Target, the probable cyclase otaY from Aspergillus carbonarius: MTTPTPTTLKHHATTILTTLVNDRQTAAIEHLLHPTITLKHNDLPAMSKSELIAFWPEVLAQSPHFRVQIRDVIAEGNKVWVYSRVEGRLGEGVMDDFHMMVFDEEGLVVRSTGVQRVVEGEM

Starting nanobody: EVQLVESGGGLVQPGRSLTLSCAASGSISSLDFMGWYRQAPGKQRELVAAIFRSKIFYADSVKGRFTISRDNAKNSIYLQMNSLRPEDTALYYCARAVDIFSAFDYWGQGTQVTVSS

The predicted pose of the binder on its target:
């Protein structure tokens, strides 16, 4: 097996987000996540892979219109930054979402850090 | 809308204990995630402890000294603070997030803890 290319890592990162949110198929991306992954969102404590798999479906049930649109993706080395537009997450607002994902040499995500902010007009 | 009211702060000597309480009122989603943050003068707000169902999180600086607990019947969380040190001096905030992948978006006004000789 060859070391993943930046294009492959960008594809993994965007697939994780769109599958989790748009396709609402939490289990379908489990194979892309390292068993010891840490998932950090905003100012919350980091969460584990098992917590994502167990509780993300409850998030989806609360947010039936939750959608993500990938706006831009940049990769450097083993890191990928994804800029997305998000709607329906916690009400009617639109948010900018930034995720940075760190990959191991097998192409699995070992760390993901996400931040969001409400969009209040064009910046 | 959720309202959070903290209590139990005060002035204590190093090595002593305090218990903070936070009562939540208003609408609560099924994915409760509550916690304690603190902010010392001139520093950024930092996580102290948080609880989601039976899962508990602690900052390294308080592990072994502080204990978070929840009473679901009273819709309250508590922070038992033992072996207090001067560096624990801060304004302590109760906070709540709607789920474990969102953000703390409901905050109390804070209760002051001062640890001094």

The site on otaY comprised a loop (N42, D43, L44, P45, M47), a helical face (E51, L52, F55, W56, E58, V59, Q62), and nearby H41, R89, L90, M95 and Q116. Numbering is sequential along each chain, with no antibody scheme. All structures and binding effects here were computed, not measured. Each mutant was built on and compared with the baseline, the best design up to that point.

D99W+F104W ranked lower than the starting baseline. Binder W99 reached target W56 and L90 but gave up the salt bridge to R89, while binder W104 kept target L44 and lost the backbone hydrogen bond to D43. The added hydrophobic contact apparently did not repay the polar losses.

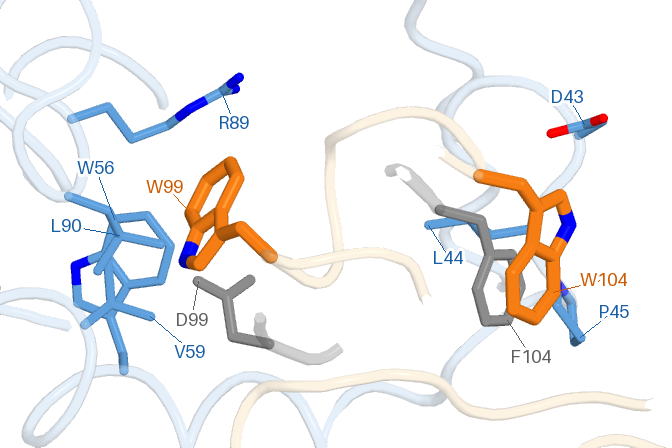
D99W+F104W is shown near target D43, L44, W56 and R89, with old side chains gray, new ones orange and target residues blue. The close-ups each come from a single predicted structure, whose polar contacts are dashed; the text follows the consensus of the predictions, so the two can differ.

L31H+F52V+A97F ranked far lower. In the baseline, binder L31 lay against target E58, V59 and Q62, binder F52 met target F55, and binder A97 grazed target L44. The mutant could not be placed reliably, so its contacts offered no explanation.

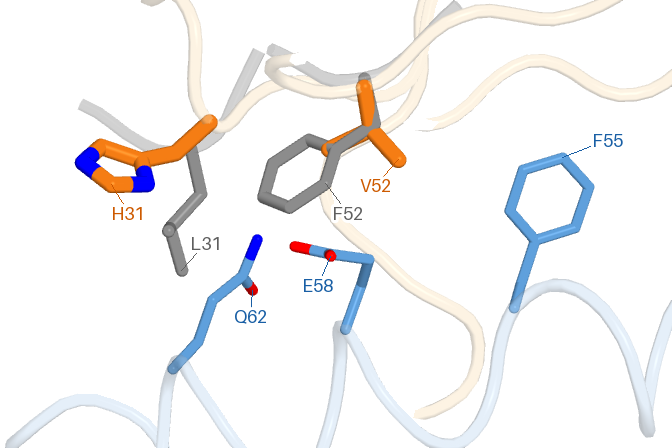
L31H+F52V is shown near target F55, E58 and Q62, with the old binder superposed on the new pose.

K55Y+F101Y was predicted to be strongly deleterious. Binder K55 had paired with target E51, and binder F101 had nestled among target M47, L52, F55 and W56. A hydroxyl may be costly in that hydrophobic pocket, but the new pose was uncertain and either change could have been responsible.

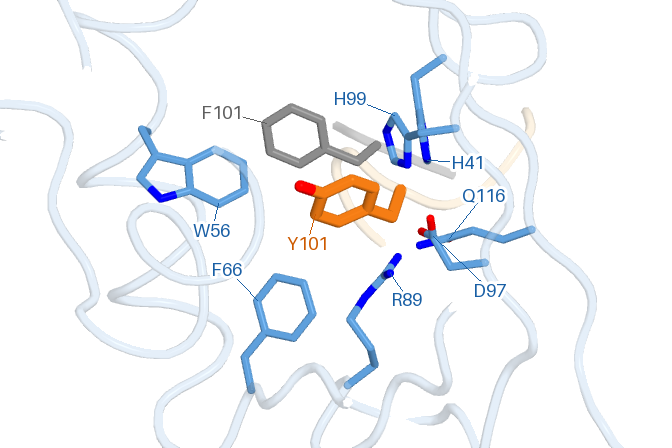
F101Y is shown near target H41, W56 and R89, with the old binder overlaid on the new pose.

F57K+I100P+F104P ranked far lower. Binder K57 traded packing against target P45 and M47 for a salt bridge to E51 and a hydrogen bond to the A46 backbone. Binder P100 lost target M47, and binder P104 lacked the backbone bond to target D43. The pose shifted and binder F33 left the target loop, which may have outweighed the new polar contacts.

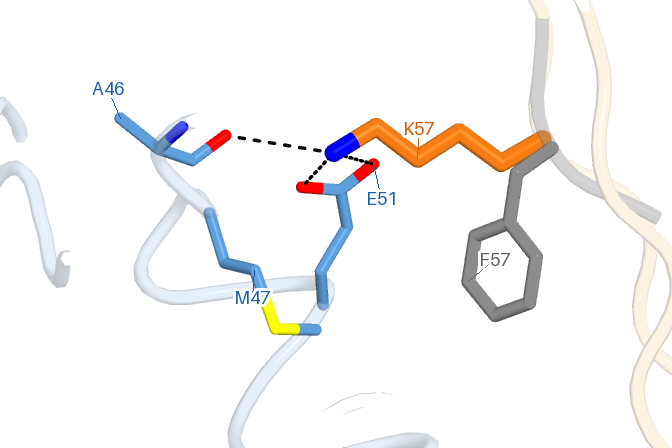
F57K is shown near target A46, M47 and E51, with the old binder superposed on the new pose.

F33V+F104V was predicted to be neutral. Binder V33 retained only target L44, and binder V104 let go of target D43 and L44. The pose moved, and new hydrogen bonds, including one from binder S29 to target Q62, may have offset the loss of the rings.

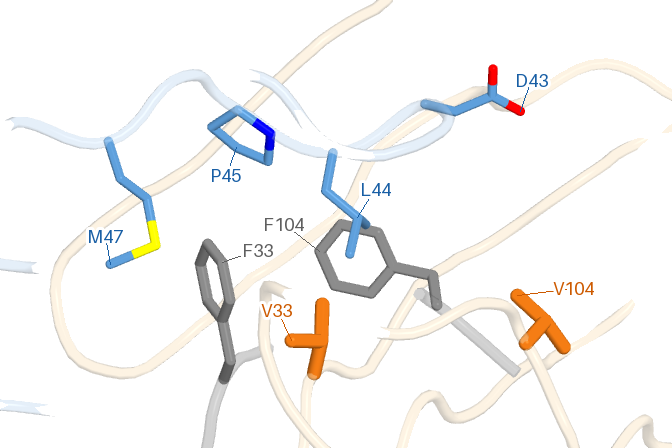
F33V+F104V is shown beside target D43, L44, P45 and M47.

F33V+F57D+F104V ranked about level with the baseline. The valines again shed contact with the target loop, while binder D57 kept target P45 but not M47. Comparison with the preceding mutant suggested that F57D cost little in this setting.

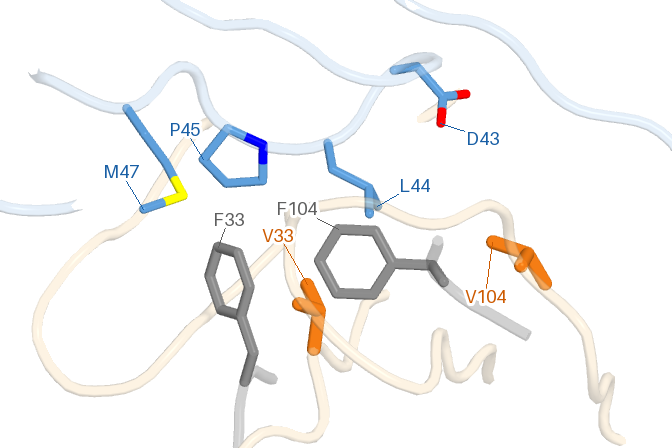
The F33V+F104V portion of this mutant is drawn with target D43, L44, P45 and M47.

R53M+I100W ranked lower. Binder M53 still touched target F55 but could not form the salt bridge to E58. Binder W100 spread across target L44, M47, E51 and F55 and hydrogen-bonded to the P45 backbone, while binder F33 and F57 lost target M47. Either the missing charge or crowding by the indole could explain the drop.

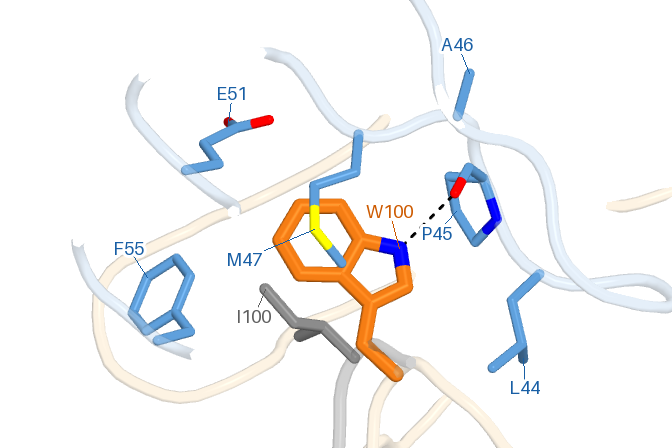
I100W is shown among target L44, P45, M47, E51 and F55.

I100P+A103P ranked higher and became the baseline. In CDR3, P100 kept target M47 while releasing F55, and binder P103 added target Q116 to its contact with N42. Elsewhere, binder F52 gained target M47 and binder S29 bonded to target Q62. Proline restricts the backbone and may have steadied CDR3, though neither change was tested alone.

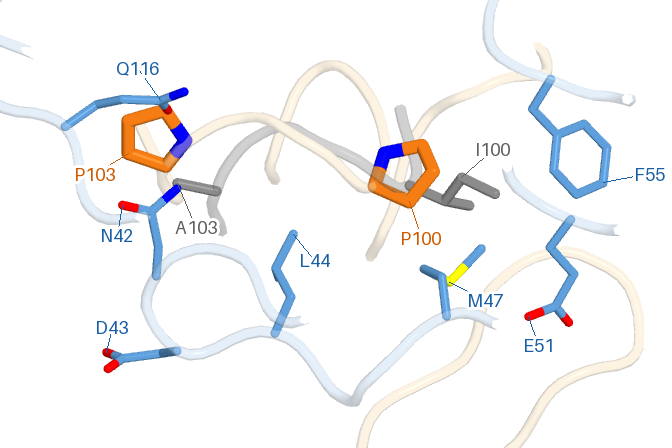
I100P+A103P is shown with target N42, M47, F55 and Q116.

F52S+F57D was predicted to be deleterious. Binder F52 had spanned target M47 and F55, whereas serine made no lasting contact; binder D57 stayed on target P45. Since F57D had been tolerated earlier, losing the ring at binder position 52 was the likelier cause.

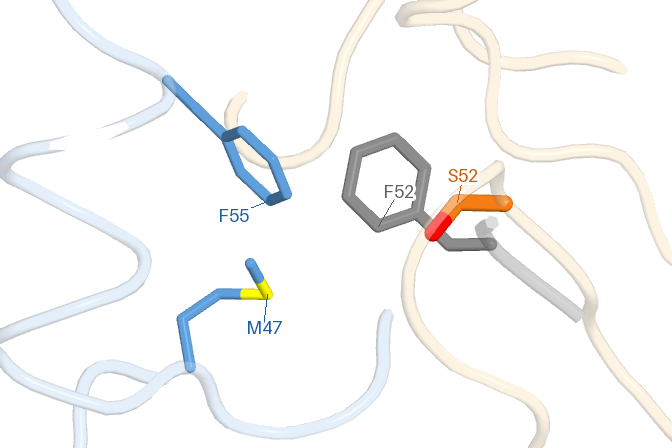
F52S is shown beside target M47 and F55.

F33V+F104P left the ranking essentially unchanged and was not kept. Binder V33 came away from target L44 and P45, and binder P104 exchanged packing on target L44 for a glancing touch of D43. Binder K55 gained contact with target E51 and F55, perhaps in compensation. Once more, these two phenylalanines looked dispensable.

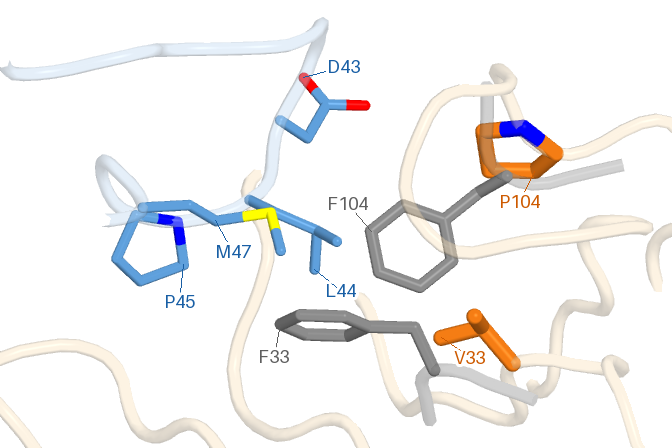
F33V+F104P is drawn against target D43, L44, P45 and M47.

F33V+P103G was predicted to be beneficial, and both changes were carried forward. Binder V33 held target L44 but lost P45, and binder G103 only brushed target N42 and L44. A hydrogen bond appeared between binder S30 and target E58, but packing mostly diminished, so the contacts did not readily explain the gain.

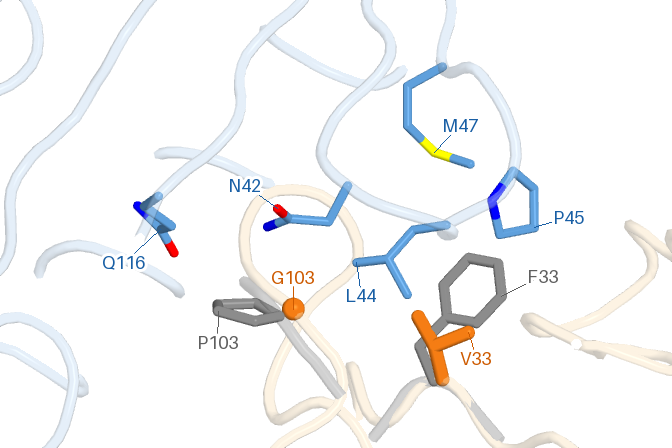
F33V+P103G is shown with target N42, L44, P45 and Q116.

P100Y+S102N ranked lower. Binder Y100 extended from target M47 to L44, P45 and F55 and hydrogen-bonded to the P45 backbone, while binder N102 preserved the backbone bond to target N42. However, binder F52 lost target M47, and binder S30 lost target E58. Like tryptophan before it, tyrosine may have made its contacts at its neighbours' expense.

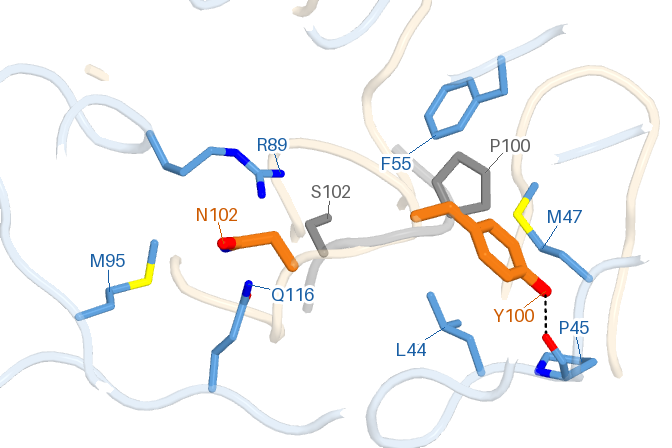
P100Y+S102N is shown near target L44, P45, M47, F55 and R89.

D99Q+P100H ranked far below the baseline. Binder Q99 hydrogen-bonded to target Q62 and R89, but the salt bridge to R89 was gone. Binder H100 touched target L44 and M47 and bonded to the P45 backbone. A neutral amide may be a poor substitute for the charge pair, although its effect could not be separated from that of replacing the proline.

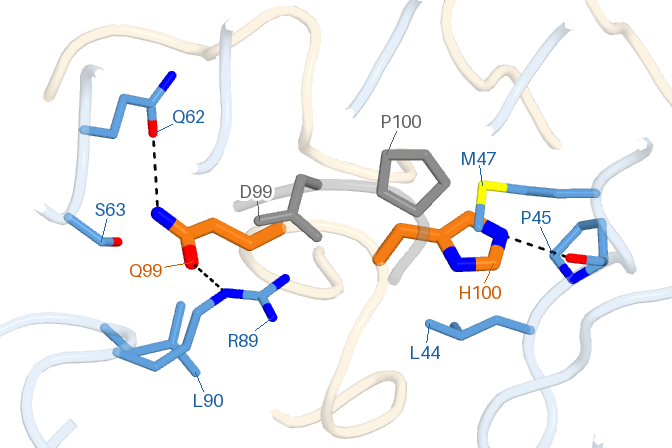
D99Q+P100H is drawn with target P45, M47, Q62, R89 and L90.

K55G+G103I+F104V ranked slightly higher and became the baseline. Binder G55 gave up the lysine's contacts with target A46, M47 and E51, salt bridge included. Binder I103 settled against target N42, and binder V104 only skimmed target D43 and L44. Binder L47 and F52 both gained target P45, so a closer fit around the loop may have narrowly outweighed the losses.

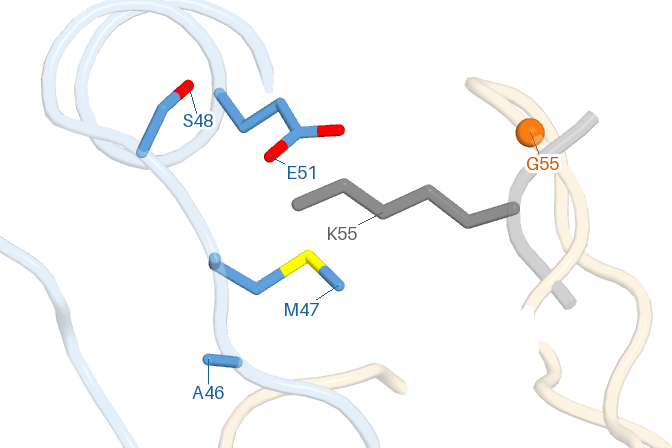
K55G is shown beside target A46, M47, S48 and E51.

L31P+S54H was predicted to be strongly deleterious. Binder P31 kept target E58 and gained Q62 but lost F55 and V59. Binder H54 rested on target A54 and F55 without the serine's hydrogen bond to E51. Binder S29 and S30 also lost their bonds to target Q62 and E58, suggesting a poorer fit along the helical face.

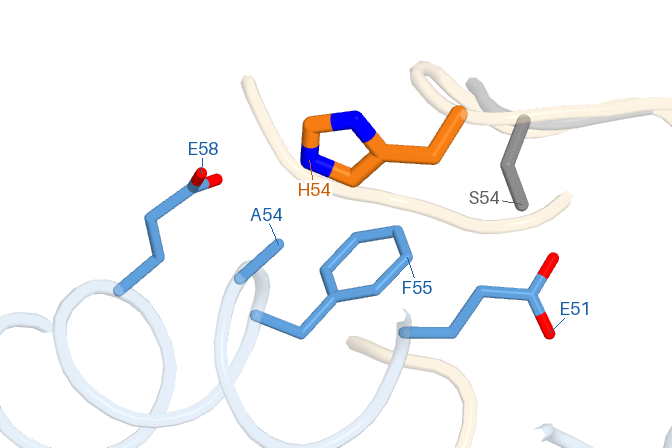
S54H is shown with target E51, A54, F55 and E58.

R53Y+V98N ranked lower. Binder Y53 stayed on target F55 but lost the salt bridge to E58, and binder S30 lost its bond to the same glutamate. Binder N98 hydrogen-bonded to target Q62, which the valine had hardly reached, but this seemingly did not compensate.

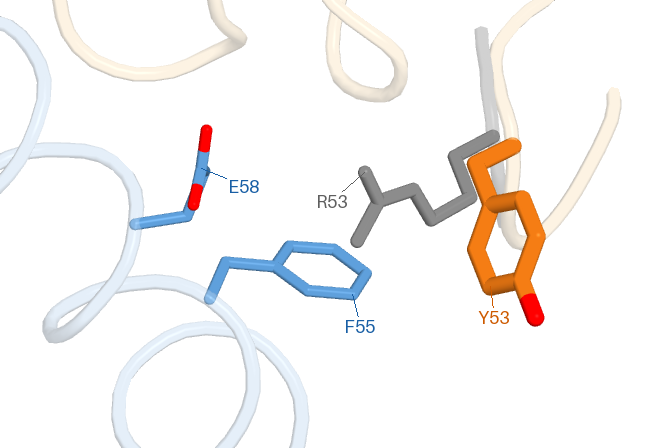
R53Y is shown beside target F55 and E58.

V33F+F101L ranked far lower and gave no dependable pose. Binder V33 had only grazed target L44 and P45, whereas binder F101 had filled the space among target H41, M47, L52, F55 and W56. Earlier baselines had accommodated F33, so suspicion fell on the smaller, non-aromatic L101, though no mutant isolated it.

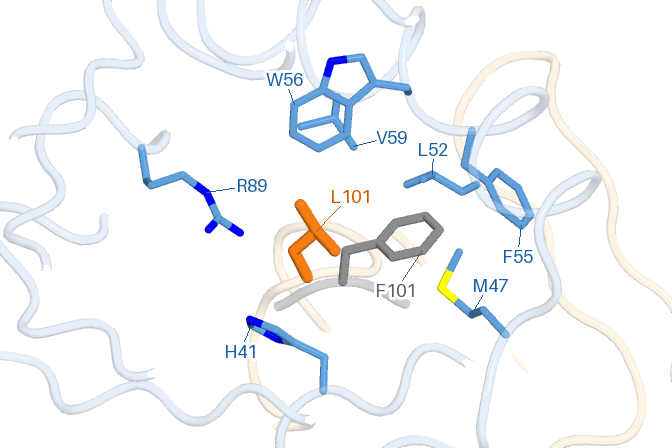
F101L is shown among target H41, M47, L52, F55 and W56.

The best design overall carried F33V+K55G+I100P+A103I+F104V. It ranked far higher than the start and had a confidently predicted interface.

Its sequence: EVQLVESGGGLVQPGRSLTLSCAASGSISSLDVMGWYRQAPGKQRELVAAIFRSGIFYADSVKGRFTISRDNAKNSIYLQMNSLRPEDTALYYCARAVDPFSIVDYWGQGTQVTVSS

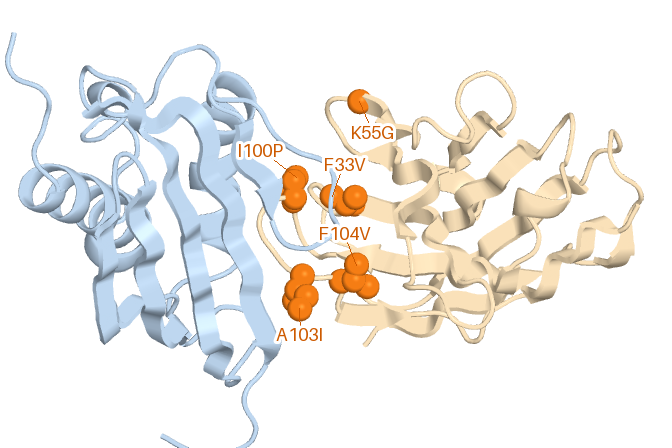
The whole final complex is shown with the target pale blue, the binder pale orange, and side chains that differ from the start as orange spheres.

Against otaY, the predictions favor phenylalanine at binder position 101, in the hydrophobic pocket around target L52, F55 and W56, and another at binder position 52, against target P45 and M47. They also favor complementary charges, with binder D99 facing target R89 and binder R53 facing target E58. Along the target's helical face, the preferred pattern is packing by binder L31 and hydrogen bonds from binder S29, S30 and S54. At the target loop, it is a compact binder P100 on target M47, with hydrogen bonds from binder Y37 to target D43 and from the binder S102 backbone to target N42.

Binder positions 33 and 104 appeared not to need aromatic rings, position 55 could do without its salt bridge, and position 103 accepted very different side chains. The predictions disfavor aromatic residues at binder position 100, removing the charge at 53 or 99, and replacing F52 or F101. Because every mutant combined several changes, these preferences remain inferences, but extra contact alone repeatedly failed to improve predicted binding.